# Side-chain changes in a minibinder against an Aeropyrum metal-dependent protease

A largely helical site on a metal-dependent protease from Aeropyrum posed a mixed chemical problem. Exposed phenylalanine, leucine and valine side chains lay among arginines and glutamates, so a binder had to cover nonpolar surface while accommodating nearby charges.

Target sequence, possibly a single domain of the protein: MLGWCTLAARGAVVDLVAEARRCGGVFAAIVTALRRARVGDRIRFVYEGGQEGEVRLTLERLSELGMVEIVSLGGGEAVVTKRG

Starting 94-residue minibinder: SEKEKRELLKLIFNVAVRQLLLNLAKSEGASEEEIKEDEKKLNEAQKKMEDFVKKNPSPRLKRIKKDFYKIKEKFKKGEEPAFQEKDLQKLANQ

The two are predicted to dock like this:
């Protein structure tokens, strides 16, 4: 098996509606995308309104840990830079 | 205190992130060196969480840690693929 949560990333854009379904949640989808990125990479997460609370909480917690820098968040998109 | 609870939840979140990164590395066939580094980072995160509870030994913090380990076991057994917002909320409500 190639992996249970393998991203088919197209550039640095992540469709969290699809990826959360594949990965079993928003948290897993975000962390998976970060594993595939390199430090300094900018990642755009696209999500639907029902996901915004979990996306915000997850990214804010990751930012507190120094793993991302949040560039923007809102309106169905979140852009971060991977830091660690 | 609420400050101590917030700090513990932050440490717990880090453990959850590191566990998931290790699991992903294993499932994607990462090198033994990569897996060993991920294991080291997970162990460091767990130690920080454990040390915080040892330094602040309240029944409330010990219960939150215990409940987190129950969630982590479900994650390992494949019952839940990852730590979710509902799990964090449940811990925060302790």
């Amino acid at each position: 098996m190639l992996g249970w949560c393998t991203l088919a990333a197209r550039g640095a854009v992540v469709d969290l509606v699809a990826e959360a379904r594949r990965c079993g949640g928003v948290f897993a989808a975000i962390v998976t995308a970060l594993r595939r990125a390199r430090v300094g990479d900018r990642i755009r997460f696209v999500y639907e309104g029902g996901q915004e609370g979990e996306v915000r909480l997850t990214l804010e917690r990751l930012s507190e840990l120094g793993m991302v820098e949040i560039v923007s968040l809102g309106g169905g998109e979140a852009v971060v830079t991977k830091r660690g | 205190s609420e400050k101590e609870k917030r700090e513990l939840l932050k440490l717990i979140f880090n453990v959850a992130v590191r566990q998931l990164l290790l699991n992903l590395a294993k499932s994607e066939g990462a090198s033994e060196e990569e897996i060993k580094e991920d294991e080291k980072k997970l162990n460091e995160a767990q130690k920080k969480m454990e040390d915080f509870v040892k330094k602040n030994p309240s029944p409330r913090l010990k219960r939150i840690k215990k409940d987190f380990y129950k969630i982590k076991e479900k994650f390992k057994k494949g019952e839940e693929p990852a730590f979710q917002e509902k799990d964090l909320q449940k811990l925060a409500n302790q």

All structures and outcomes were computed, and none was confirmed by experiment. Every change was made in the binder, and each variant was built from and compared with the working design, the best obtained up to that point.

## Glu85→Met

Glu85, in binder helix 4, packed against target Glu54 and Leu57 and hydrogen-bonded with Glu54, placing like charges close together. With Glu85→Met, predicted affinity was raised over that of the starting design. Methionine gave up the hydrogen bonds, kept both packing partners and reached target Phe27. Replacing a repulsive charge with a flexible nonpolar chain probably explained the gain, and this variant became the working design.

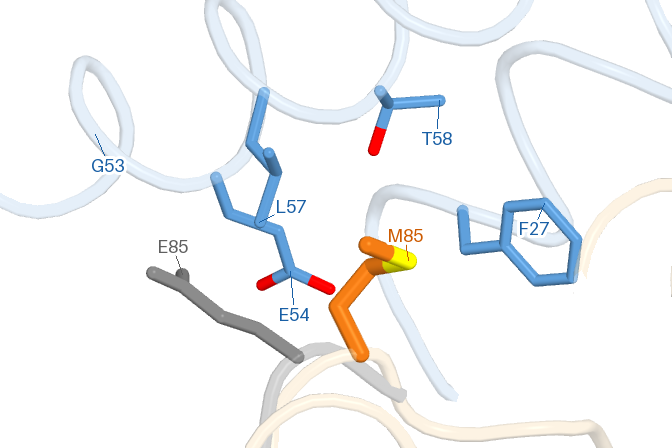
Glu85→Met near target Phe27, Glu54, Leu57 and Thr58, with the old side chain gray, the new one orange and target residues blue. In every panel, a dashed line is a polar contact in that particular model; some don't hold up in repeat predictions, and the text doesn't count them.

## Gln89→Arg

Gln89, also in helix 4, rested against target Leu57. When Gln89→Arg was tried, modelled binding held about steady. Arginine made the same contact without forming a salt bridge, suggesting that its charge added little. Gln89 was retained.

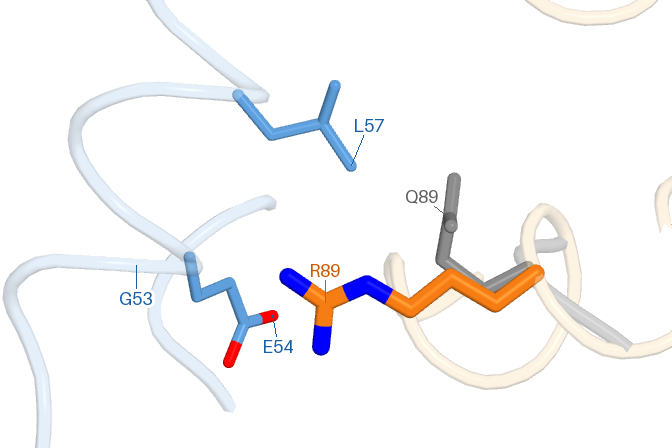
Gln89→Arg with target Gly53, Glu54 and Leu57.

## Glu28→Tyr + Phe83→Glu

Glu28, in helix 1, formed salt bridges with target Arg35 and Arg36, while the loop residue Phe83 lay against target Phe27. Glu28→Tyr + Phe83→Glu was expected to make binding much weaker. Tyr28 touched target Thr6 and hydrogen-bonded to Arg35, but Glu83 found no stable partner, and binder Gln84 lost its hydrogen bond to the target Gly24 backbone. Lost charge pairing, lost aromatic packing or both could have been responsible. Neither change was kept.

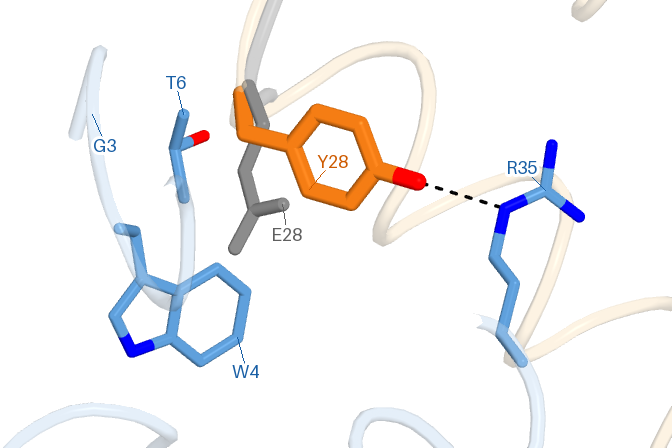
Glu28→Tyr with target Gly3, Trp4, Thr6 and Arg35, the old binder superimposed on the new pose.

## Phe13→Lys

Phe13, in helix 1, sat among target Phe27, Arg61, Leu62 and Leu65. The Phe13→Lys variant was predicted to be a far weaker binder and was discarded. It could not be placed reliably on the target, so its contacts were unknown. Removing a large ring and bringing a positive charge into nonpolar surroundings beside Arg61 would both plausibly be costly.

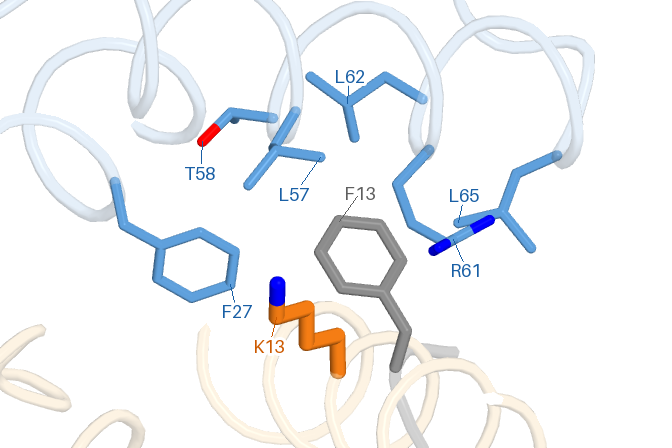
Phe13→Lys with target Phe27, Arg61, Leu62 and Leu65.

## Ala25→Gln + Glu28→Gln

In helix 1, Ala25 only grazed target Arg35, whereas Glu28 paired with both Arg35 and Arg36. Introduced together, Ala25→Gln + Glu28→Gln severely compromised computed affinity. Gln25 remained peripheral, and Gln28 touched target Thr6 and hydrogen-bonded to Arg35. Its salt bridges were gone, as was the one from binder Glu34 to Arg35. Weaker charge pairing was a likely cause, although a cost from Gln25 could not be excluded. The pair was dropped.

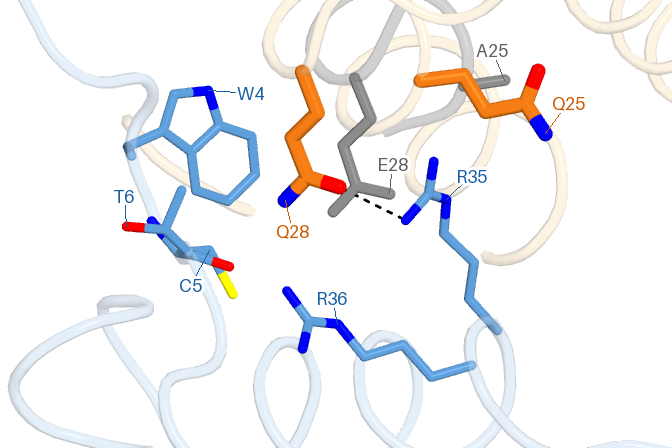
Ala25→Gln + Glu28→Gln with target Thr6, Arg35 and Arg36.

## Lys48→Ala + Gly78→Pro

Neither Lys48, in helix 2, nor the loop residue Gly78 had a persistent target contact. For Lys48→Ala + Gly78→Pro, predicted affinity increased relative to the working design. Ala48 stayed off the interface and Pro78 only brushed target Trp4, so contacts did not explain the gain. Alanine favors helices and proline restricts loop motion, so either might have steadied the binder. Both were carried forward.

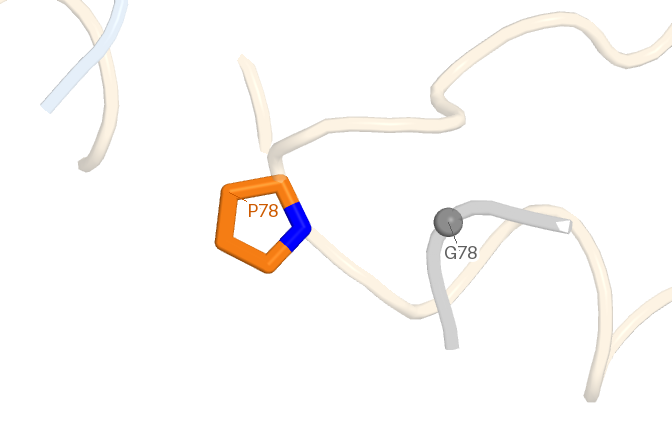
Gly78→Pro, with the old binder superimposed on the new pose and no target residue near enough to be drawn.

## Met85→Tyr

Met85 now lay against target Phe27, Glu54, Leu57 and Thr58. With Met85→Tyr, predicted affinity was sharply lowered. Tyrosine kept Glu54 and Leu57, with a backbone hydrogen bond to the former, but lost Phe27 and Thr58. A rigid ring apparently could not follow the surface as methionine did, and Met85 stayed.

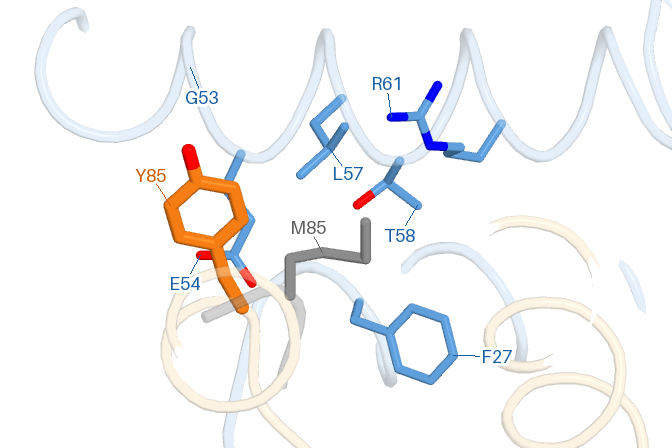
Met85→Tyr with target Phe27, Glu54, Leu57 and Thr58.

## Ala25→Ser

Ala25 sat at the edge of the interface, just within reach of target Arg35. When Ala25→Ser was tried, modelled binding was essentially unchanged. Serine gained a hydrogen bond to Arg35, but such an exposed bond may do little more than replace one to water. Alanine was retained.

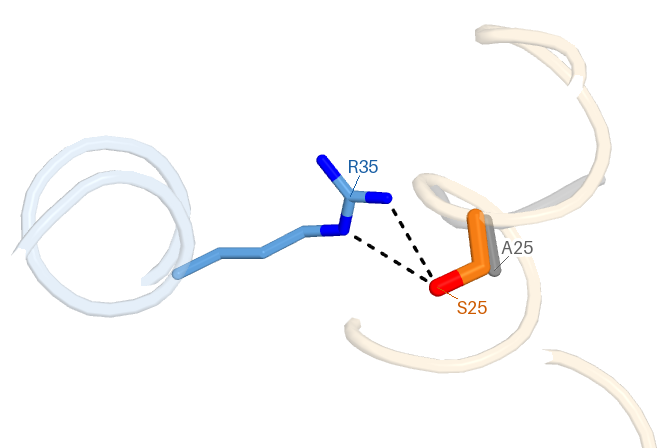
Ala25→Ser beside target Arg35.

## Leu20→Val + Ala25→Val

Leu20, in helix 1, packed against target Phe27, Ala28 and Val31, and Ala25 bordered target Arg35. There was reason to expect much weaker binding from Leu20→Val + Ala25→Val. Each valine kept its predecessor's partners, but binder Glu28 and Glu34 lost their salt bridges to Arg35. Two β-branched residues, which suit helices poorly, may have shifted helix 1, though their effects could not be separated. Both were left out.

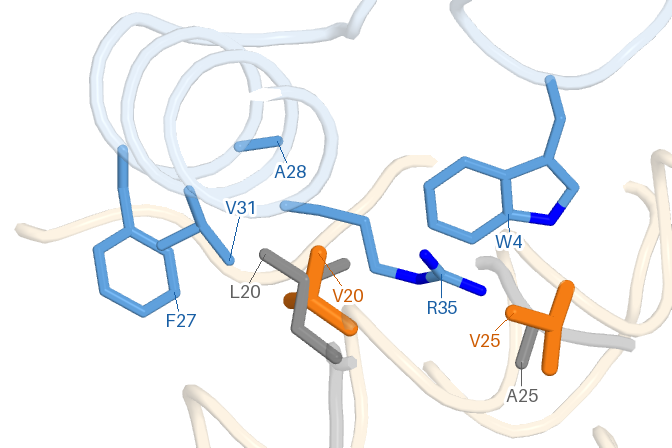
Leu20→Val + Ala25→Val with target Phe27, Ala28, Val31 and Arg35.

## Asn14→His + Glu34→Gln

Asn14, in helix 1, touched target Leu65, and Glu34, in helix 2, formed a salt bridge with target Arg35. The Asn14→His + Glu34→Gln variant was predicted to be neither stronger nor weaker. His14 kept the Leu65 contact, Gln34 disengaged, and binder Val17 gained packing on target Leu62. The Glu34 bridge therefore appeared dispensable, unless the other effects offset its loss. The working design was unchanged.

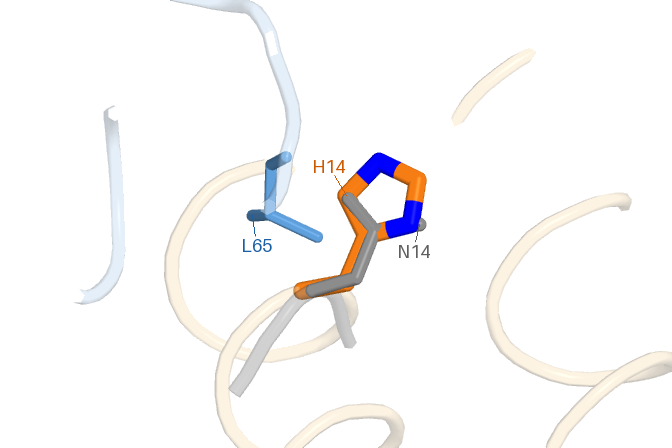
Asn14→His beside target Leu65.

## Leu88→Tyr

Leu88, in helix 4, by now made only marginal contact with target Arg61. Once introduced, Leu88→Tyr improved computed affinity. Tyrosine packed against both Leu57 and Arg61 of the target. Its longer, flat side chain probably spanned a gap that leucine left open, and aromatic rings generally sit well against arginine. The change entered the working design.

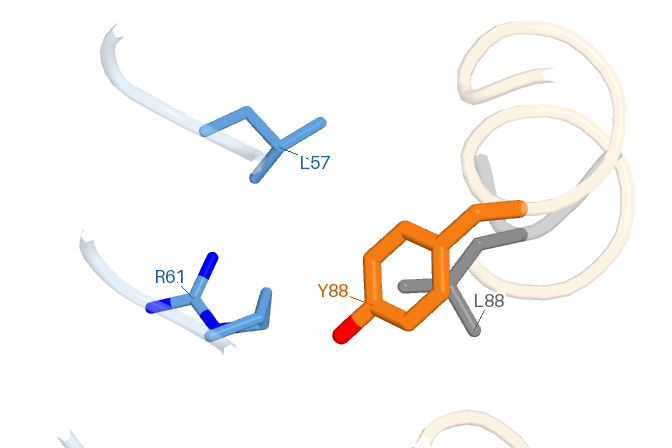
Leu88→Tyr with target Leu57 and Arg61.

## Met85→His

Met85 still contacted target Phe27, Glu54, Leu57 and Thr58. For Met85→His, predicted affinity decreased greatly. Histidine retained only Glu54, through packing and a backbone hydrogen bond, while binder Tyr88 switched from packing on target Arg61 to hydrogen bonding with it. Like tyrosine at position 85, this polar ring missed Phe27 and Thr58, again suggesting a need for flexible nonpolar reach. Methionine was kept.

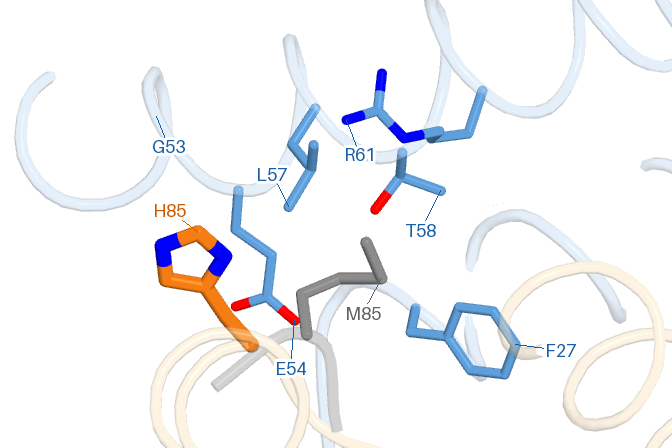
Met85→His with target Phe27, Glu54, Leu57 and Thr58.

## Leu20→Ile

Leu20 was in contact with target Leu2, Phe27, Ala28 and Val31. With Leu20→Ile, predicted affinity was lowered. Isoleucine held Phe27 and Val31 but lost Leu2 and Ala28. Because the two residues are isomers, shape was the likely cause: branching next to the backbone seemed unsuitable here, consistent with the earlier variant containing Val20. Leucine remained.

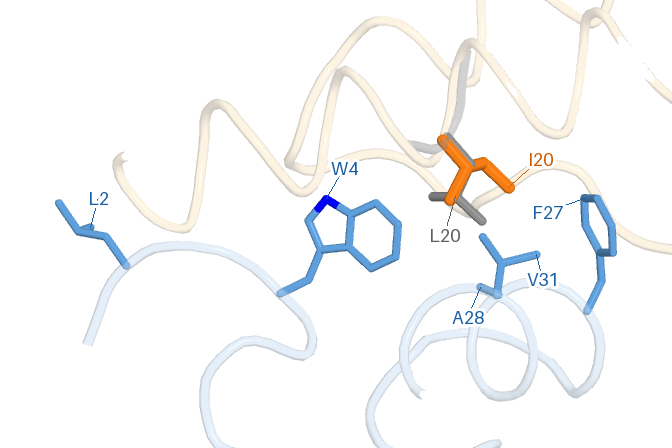
Leu20→Ile with target Leu2, Phe27, Ala28 and Val31.

## Phe13→Thr + Phe83→Ala

Phe13 and Phe83 both packed on target Phe27, with Phe13 also meeting target Arg61, Leu62 and Leu65. When Phe13→Thr + Phe83→Ala was tried, modelled binding dropped steeply. Thr13 reached only Arg61 and Leu65, Ala83 merely skimmed target Gly24, and binder Gln84 lost its hydrogen bond to that glycine. Stripping both rings from Phe27 was probably costly, though the share of each was unresolved. The variant was set aside.

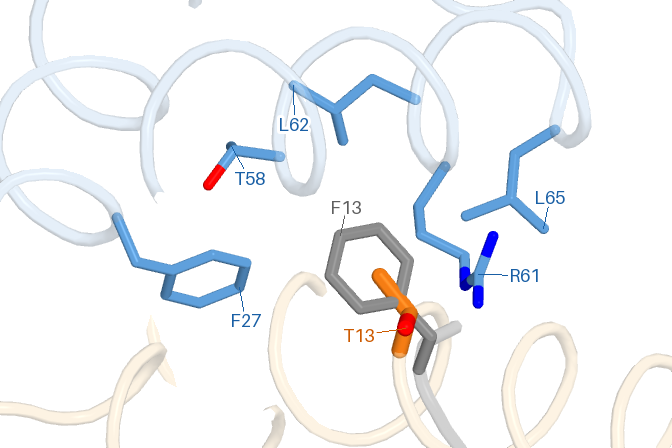
Phe13→Thr with target Phe27, Arg61, Leu62 and Leu65.

## Asn23→Ile

Asn23, in helix 1, lightly touched target Leu2. Asn23→Ile was expected to leave binding about the same. Isoleucine made only a glancing contact with target Trp4, so it probably buried too little surface to matter. Asn23 was retained.

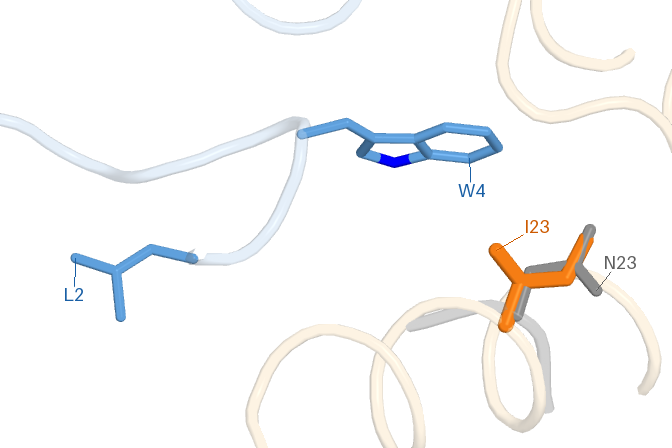
Asn23→Ile with target Leu2 and Trp4.

## Leu24→Met + Tyr88→Met

Leu24, in helix 1, packed against target Thr32 and Arg35, and Tyr88 against target Leu57 and Arg61. The Leu24→Met + Tyr88→Met variant was predicted to be a much weaker binder. Met24 kept its partners and added target Val31, whereas Met88 had no lasting contact. Loss of the tyrosine's packing was a plausible cause, given its earlier benefit, but Met24 was never tested alone. Neither change was adopted.

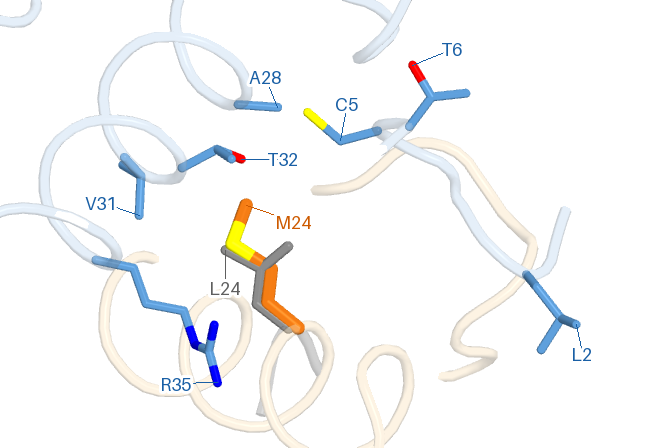
Leu24→Met with target Val31, Thr32 and Arg35.

## The final design and the preferences of the site

The best design combined Glu85→Met + Lys48→Ala + Gly78→Pro + Leu88→Tyr. It had a confidently modelled interface and was predicted to bind far better than the starting design.

Final sequence: SEKEKRELLKLIFNVAVRQLLLNLAKSEGASEEEIKEDEKKLNEAQKAMEDFVKKNPSPRLKRIKKDFYKIKEKFKKPEEPAFQMKDYQKLANQ

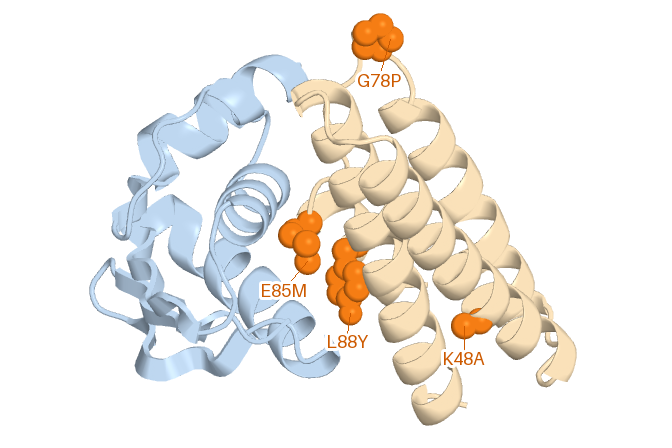
The final complex, with the target pale blue, the binder pale orange and side chains that differ from the start shown as orange spheres.

The predictions favored close nonpolar coverage of target Phe27 and its neighbors. On the binder, this meant an aromatic ring at position 13, leucine rather than a β-branched residue at 20, flexible methionine at 85 and tyrosine at 88, lying against target Leu57 and Arg61. Binder Val17, Leu21 and Leu24 extended the nonpolar face. Phe83 and an acidic residue at 28, facing target Arg35 and Arg36, also appeared worth preserving, although both were changed only in pairs. Ala48 and Pro78 helped as a pair, with almost no target contact.

The predictions disfavored lysine at binder position 13, and either an acid or a polar ring at 85, beside target Glu54. At the rim, a new charge at 89, a hydrogen bond at 25 or a nonpolar side chain at 23 brought no clear benefit.